The target is large ribosomal subunit protein uL29 from Gemmatimonadota.

Target sequence: MNAQEIRDLTDDEIDVQIETARTELFDLRFRASFEETDTGMIGKTRRLVARLMTIRHERKQVGDTDG

Starting nanobody, numbered sequentially rather than by an antibody scheme: QVQLVESGGGPVEAGGSLRLSCAASGRTSSIKTMAWFRQAPGKEREFLSVLIWSGGSTSIADSVKGRFTMSRDPAKITVYLQMNGLKPEDTAVYYCAASRLIILGGTFPEFYARDWGQGTQVTVSS

All structures and binding effects here are computational predictions, not laboratory measurements.

## Round 1: Position 112

The starting nanobody is the first baseline, and the model cannot place it reliably enough to assign contacts. What does Tyr112→Phe, which removes a hydroxyl from its CDR3 loop, do?

Result: The substitution is expected to hurt and is dropped. Placement remains uncertain, so no contact explains the loss.

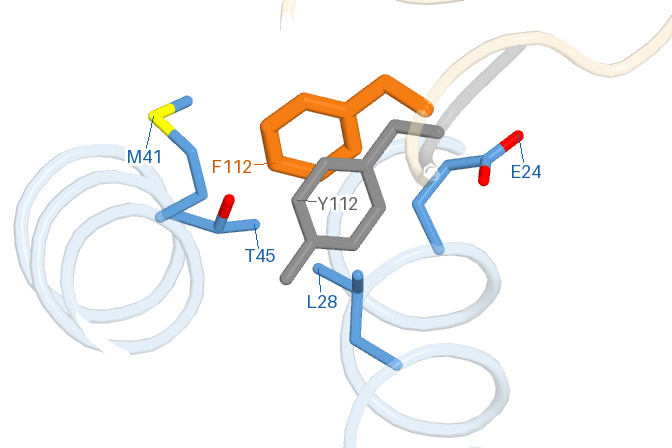
Tyr112→Phe, with the old binder laid onto the new pose, shows the old side chain in gray, the new in orange, and target Glu24, Leu28, Met41 and Thr45 in blue. The close-ups each come from a single predicted structure, whose polar contacts are dashed; the text goes by what most predictions agree on, which may be fewer bonds.

## Round 2: Positions 32 and 100

Neither binder Lys32 in CDR1 nor Arg100 in CDR3 has a known partner. How do Lys32→Arg and Arg100→His fare together?

Result: By the model, this variant is less likely to bind, and the baseline stays. There is no dependable pose to suggest why.

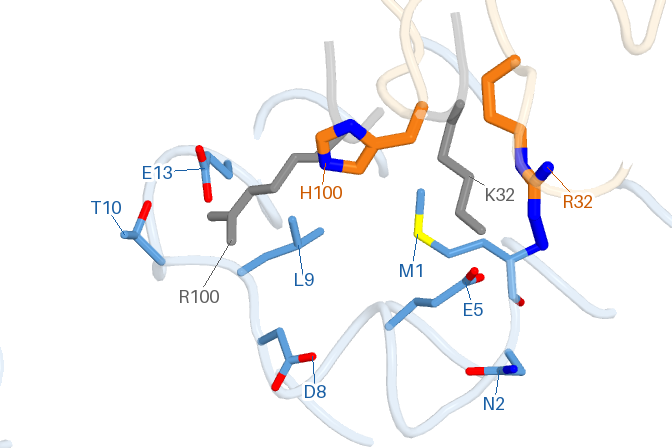
Lys32→Arg and Arg100→His are shown with target Glu5, Asp8, Leu9 and Glu13.

## Round 3: Positions 100 and 102

Arg100→Thr and Ile102→Ser put small polar side chains at two CDR3 positions with unknown contacts. What follows?

Result: The pair is predicted to destabilize the complex and is set aside. It removes a charge and some hydrophobic surface, but the pose is too uncertain to show whether either matters.

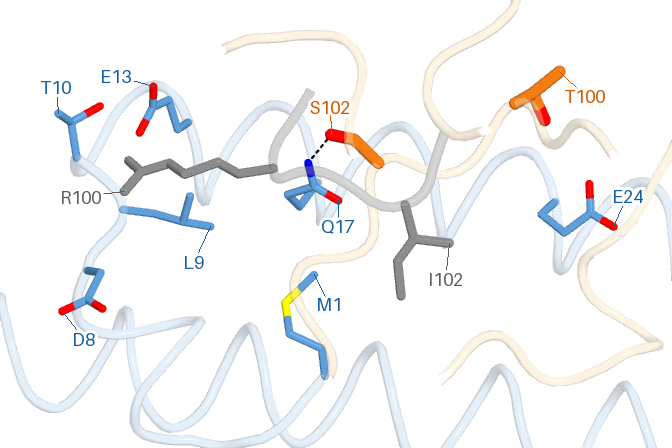
Arg100→Thr and Ile102→Ser appear with target Met1, Leu9, Glu13 and Gln17.

## Round 4: Positions 100 and 105

What happens when Arg100→His and Gly105→Asp, both at sites without assigned contacts, make CDR3 more negative?

Result: The substitutions are expected to hurt and are not kept. The binder still has no settled position, leaving the cause open.

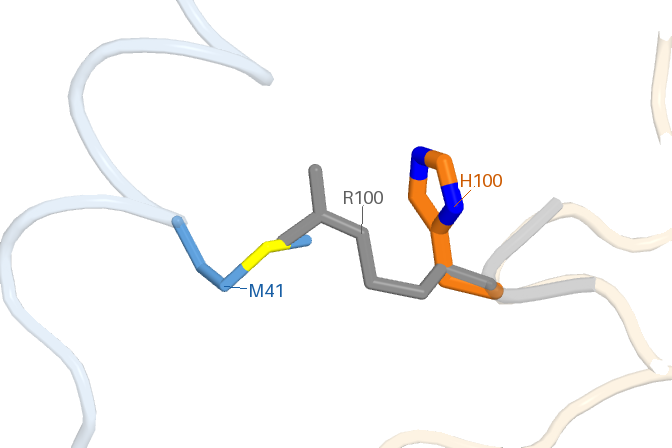
Arg100→His is shown with target Met41, the old binder laid onto the new pose.

## Round 5: Positions 32 and 104

Lys32→Arg preserves a CDR1 charge, while Leu104→Asp makes a hydrophobic CDR3 residue acidic. With neither old residue's partners known, what is the effect?

Result: Binding becomes less likely, by the model, so the baseline stands. Again, no trustworthy contacts account for it.

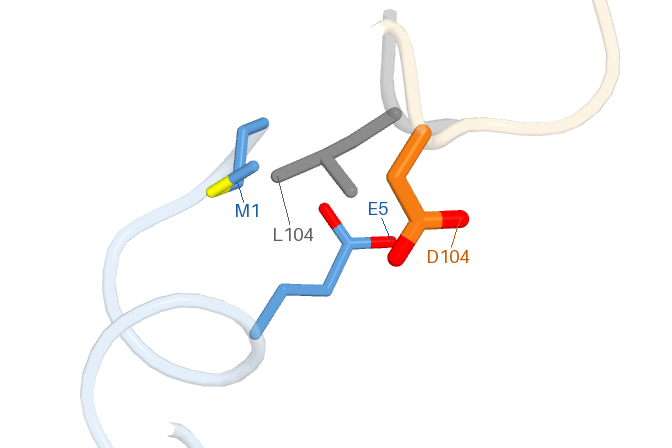
Leu104→Asp is shown with target Met1 and Glu5, the old binder laid onto the new pose.

## Round 6: Position 109

Binder Pro109 constrains the CDR3 backbone and has no established partner. What does Pro109→Met do?

Result: It is predicted to stabilize the complex and joins the baseline. The binder now has a defined pose, although Met109 makes no consistent target contact. The benefit may be indirect, with removal of the proline letting the loop present its other side chains.

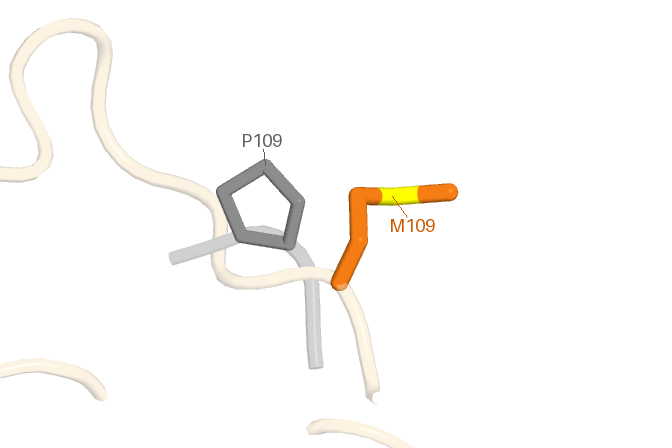
Pro109→Met is shown with no target residue close enough to draw.

## Round 7: Position 101

In CDR3, Leu101 nestles against target Leu9, Glu13, Val16 and Gln17. How does Leu101→Phe fare?

Result: The variant is far less likely to bind, by the model, and Leu101 stays. The defined pose is lost. Phenylalanine is also hydrophobic, so the likely problem is the size or shape of its ring.

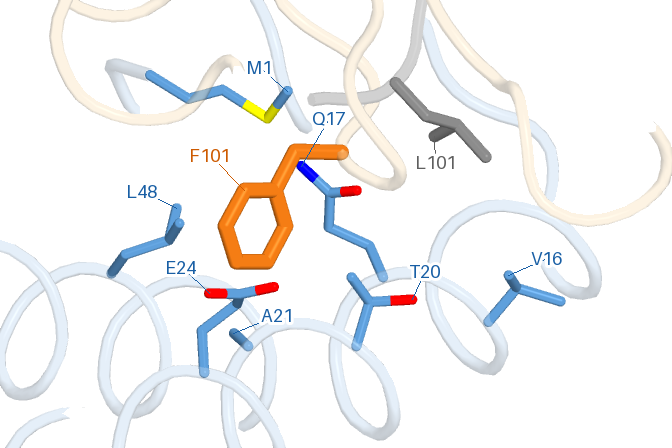
Leu101→Phe appears with target Val16, Gln17, Thr20 and Glu24.

## Round 8: Positions 102 and 104

In CDR3, Ile102 touches target Met1 and hydrogen-bonds through its backbone to target Gln17, while Leu104 rests against target Glu24. What comes of Ile102→Arg with Leu104→Asn?

Result: Predicted stability is essentially unchanged, and the baseline is retained. Arg102 keeps the backbone bond, loses Met1 and forms a salt bridge with Glu24. Asn104 touches and hydrogen-bonds to that same glutamate. The polar gains may roughly offset the lost hydrophobic contact.

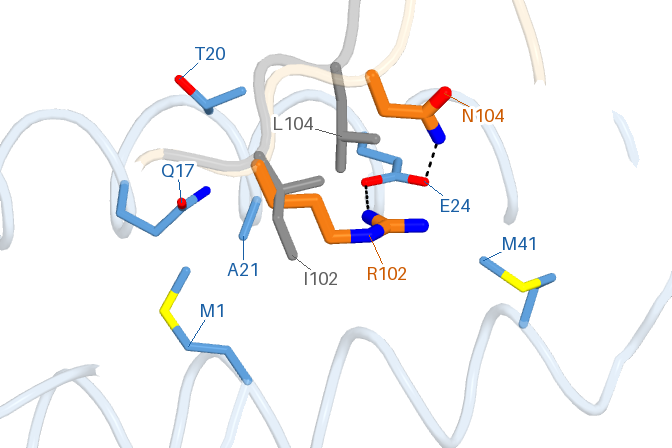
Ile102→Arg and Leu104→Asn are shown with target Met1, Gln17 and Glu24.

## Round 9: Position 114

Arg114 in CDR3 lies against target Glu13, forms a salt bridge with it, and hydrogen-bonds to the backbone of target Asp8. What is the effect of Arg114→Gln?

Result: The substitution is predicted to destabilize the complex and is dropped. Gln114 makes only a hydrogen bond to Glu13. Binder Arg100 picks up a salt bridge to Glu13, but apparently cannot make up for the charge and reach lost at 114.

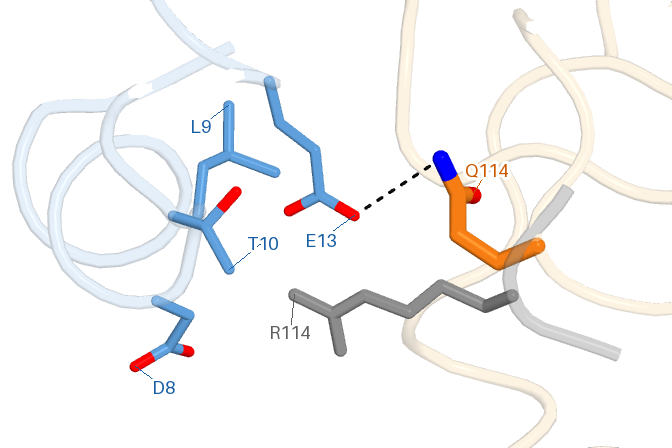
Arg114→Gln appears with target Asp8, Leu9, Thr10 and Glu13.

## Round 10: Positions 104 and 108

Within CDR3, Leu104 contacts target Glu24, while Phe108 has no regular target partner. How do Leu104→Pro and Phe108→His fare?

Result: The pair is expected to help, and both enter the baseline. Pro104 sits against target Thr20 and His108 against target Val16. Binder Tyr112 gains packing and a hydrogen bond with target Asp12, while binder Arg100 loses its hydrogen bond to the target's Asp8 backbone. The loop may fit the helix better, though neither substitution can be credited alone.

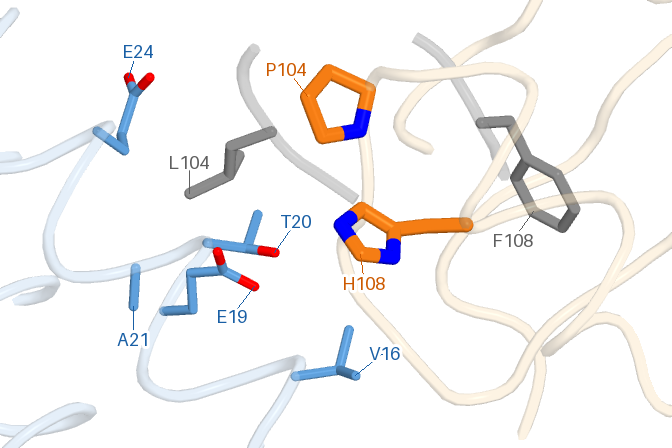
Leu104→Pro and Phe108→His are shown with target Val16, Glu19, Thr20 and Glu24.

## Round 11: Position 101

Binder Leu101 still lies among target Leu9, Glu13, Val16 and Gln17. What does Leu101→Glu do?

Result: It is predicted to destabilize the complex severely, so leucine remains. No reliable pose survives. A carboxylate here would probably be costly to bury and be repelled by Glu13.

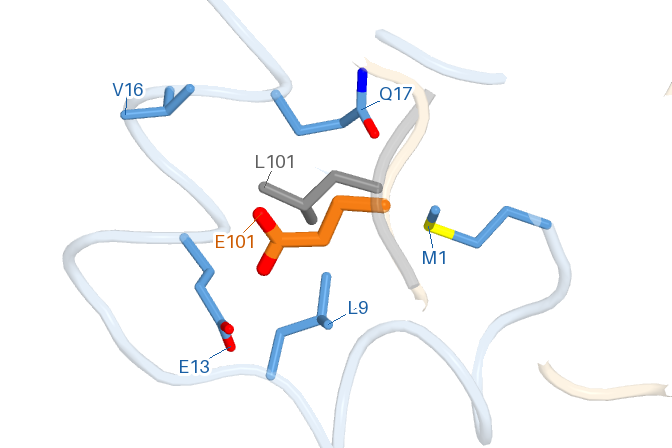
Leu101→Glu is laid onto the earlier design's pose beside target Leu9, Glu13, Val16 and Gln17.

## Round 12: Positions 27 and 112

Arg27 in CDR1 has no lasting target contact. Tyr112 in CDR3 touches target Asp12 and Val16 and hydrogen-bonds to Asp12. What follows from Arg27→Thr with Tyr112→Trp?

Result: The pair is expected to hurt greatly and is discarded. The pose shifts, neither new residue holds a target contact, and binder His108 leaves Val16. Tryptophan may be too bulky for the tyrosine's site and lacks its hydroxyl, but Thr27 could also contribute.

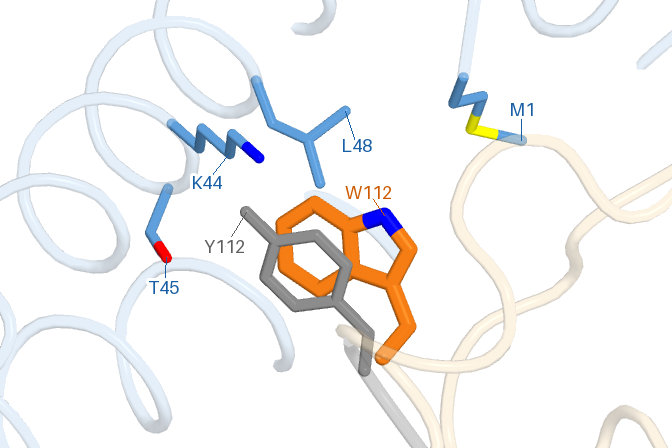
Tyr112→Trp is shown with target Met1, Lys44, Thr45 and Leu48, the old binder laid onto the new pose.

## Round 13: Positions 102 and 105

Binder Ile102 touches target Met1 and makes a backbone hydrogen bond to target Gln17, while Gly105 in the same loop has no consistent partner. How do Ile102→Ser and Gly105→Asn fare?

Result: The model makes this variant less likely to bind, and the baseline holds. Ser102 keeps the backbone bond but loses Met1, and Asn105 finds no steady partner. Unlike in round 8, nothing replaces the lost packing, which may explain the decline, though losing glycine's flexibility could matter too.

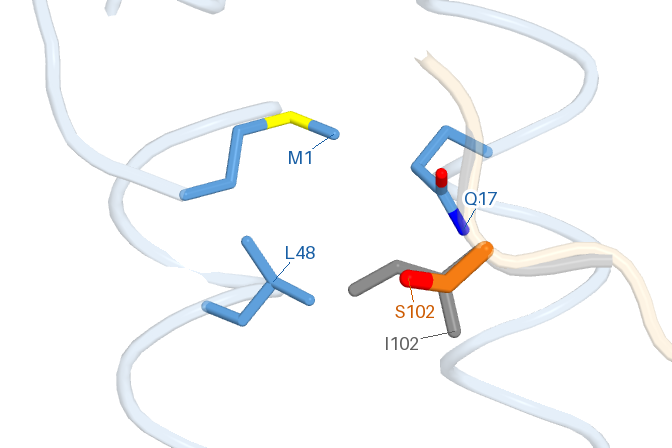
Ile102→Ser appears with target Met1, Gln17 and Leu48.

## Round 14: Positions 27 and 103

Arg27 in CDR1 lacks a regular partner, and Ile103 in CDR3 only grazes target Thr20. What do Arg27→Tyr and Ile103→Leu do?

Result: Together they are predicted to stabilize the complex, and both are carried forward. Tyr27 brushes target Asp8, and Leu103 keeps the light touch on Thr20. These faint contacts do not explain the gain or show which substitution supplies it.

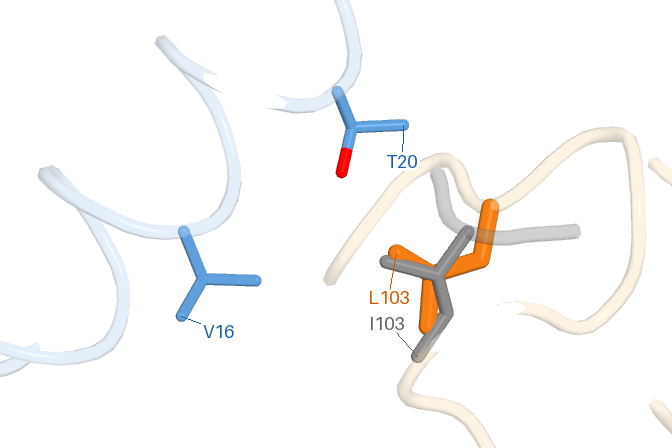
Ile103→Leu is shown with target Val16 and Thr20.

## Round 15: Position 101

In the new baseline, binder Leu101 still meets target Leu9, Glu13, Val16 and Gln17. What is the effect of Leu101→Asn, an uncharged replacement of similar size?

Result: Binding is far less likely, by the model, and the substitution is dropped. The binder can no longer be placed reliably. A polar amide probably cannot reproduce leucine's hydrophobic fit.

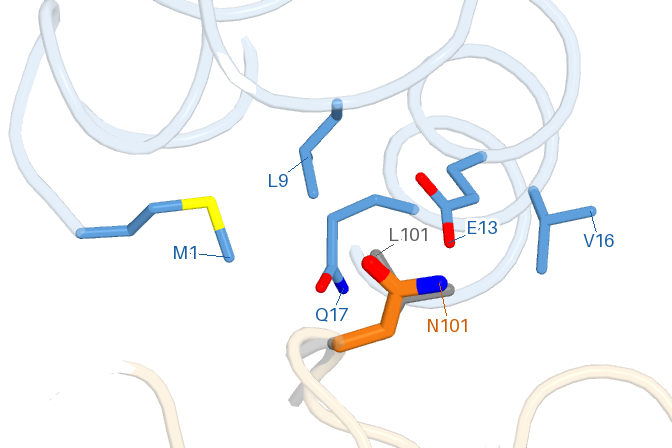
Leu101→Asn is laid onto the earlier design's pose beside target Leu9, Glu13, Val16 and Gln17.

## Round 16: Positions 112 and 114

Binder Tyr112 hydrogen-bonds to target Asp12 and rests against it and Val16, while binder Arg114 forms a salt bridge with target Glu13. What comes of Tyr112→Ile with Arg114→Ala?

Result: The pair is predicted to destabilize the complex strongly and is not kept. The pose becomes uncertain. Neither new side chain can bond to the target's carboxylates, a plausible cause, though their effects cannot be separated.

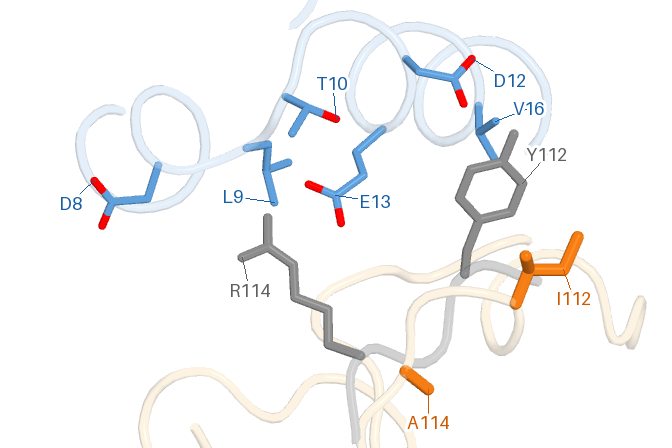
Tyr112→Ile and Arg114→Ala are laid onto the earlier design's pose beside target Asp12, Glu13 and Val16.

## Round 17: Position 101

Binder Leu101 contacts the target's acidic Glu13 as well as Leu9, Val16 and Gln17. How does the positively charged Leu101→Arg fare?

Result: It is expected to hurt badly, and the baseline stays. The model finds no convincing pose. Any attraction to Glu13 seems outweighed by the cost of fitting a long, charged side chain into leucine's place.

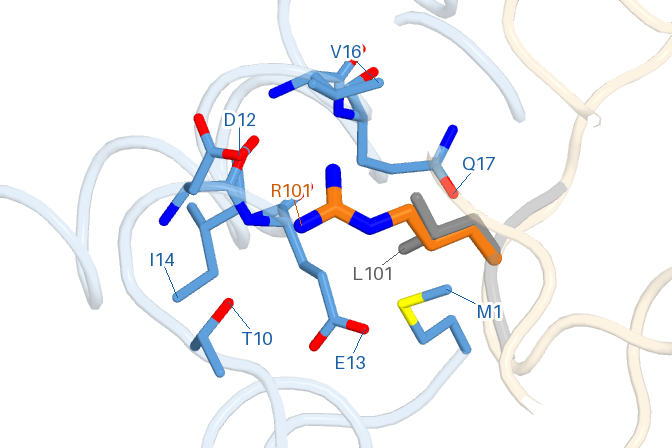
Leu101→Arg is laid onto the earlier design's pose beside target Asp12, Glu13, Val16 and Gln17.

## Round 18: Positions 100 and 101

Binder Arg100 leans on target Leu9, and its neighbor Leu101 touches target Leu9, Glu13, Val16 and Gln17. What happens when Arg100→Leu and Leu101→Lys reverse the order of charged and hydrophobic residues?

Result: By the model, the variant is much less likely to bind, and it is discarded. Its placement is unreliable. Losing Leu101 is the likely cause, given the single substitutions there, but the change at 100 may add to it.

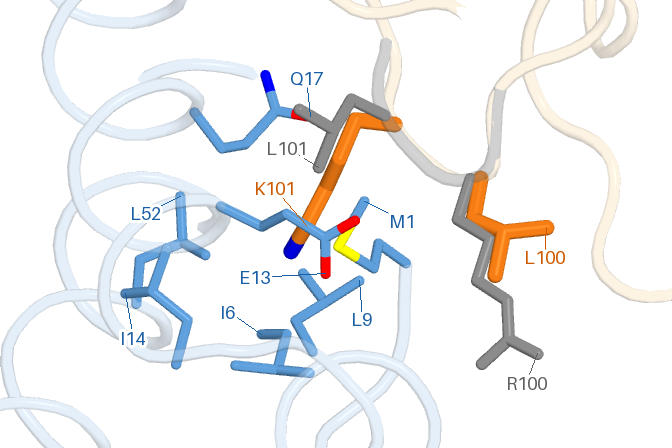
Arg100→Leu and Leu101→Lys are laid onto the earlier design's pose beside target Met1, Leu9, Glu13 and Gln17.

## What the predictions favor

The best design is the baseline from round 14, carrying Arg27→Tyr, Ile103→Leu, Leu104→Pro, Phe108→His and Pro109→Met. By the model, it is far more likely to bind than the starting nanobody, and its interface is predicted with confidence.

Final sequence: QVQLVESGGGPVEAGGSLRLSCAASGYTSSIKTMAWFRQAPGKEREFLSVLIWSGGSTSIADSVKGRFTMSRDPAKITVYLQMNGLKPEDTAVYYCAASRLILPGGTHMEFYARDWGQGTQVTVSS

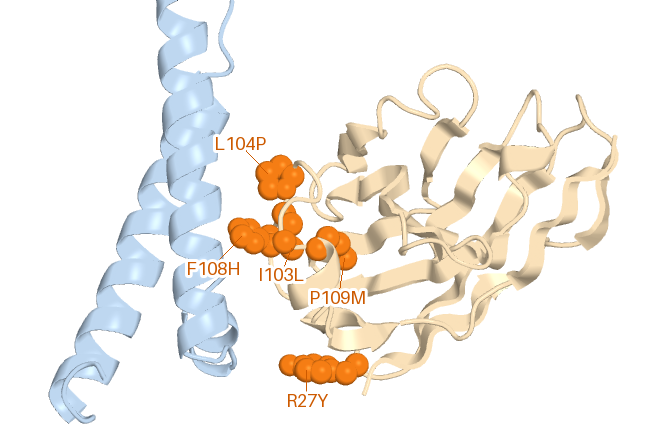
The whole final complex shows the target in pale blue, the binder in pale orange, and side chains that differ from the start as orange spheres.

The predictions favor a CDR3 that lies along an acidic, largely helical target surface, with a hydrophobic anchor flanked by polar partners. The anchor is binder Leu101, against target Leu9, Glu13, Val16 and Gln17. Aromatic, acidic, neutral polar and basic replacements are all expected to hurt greatly.

Around it, the target's carboxylates appear to want positive charges or hydrogen-bond donors. Binder Arg114 pairs with target Glu13, and binder Lys32 with target Glu5. Binder Tyr112 and His108 hydrogen-bond to target Asp12 and Glu19 respectively, and both lie against target Val16. Binder Arg100, Ile102 and Pro104 add packing against target Leu9, Met1 and Thr20, in that order. The backbone bond from position 102 to target Gln17 survives both arginine and serine, and Arg102 with Asn104 is a predicted even trade in an earlier baseline.

Loop shape also seems to count, since methionine is favored over proline at binder position 109 without any steady target contact. The predictions favor keeping Pro104 with His108 and Tyr27 with Leu103, whose benefits are seen only as pairs. They argue against replacing Leu101 or Tyr112, removing the charge of Arg114 and, less certainly because other substitutions came along, replacing Arg100 or shrinking Ile102 to serine.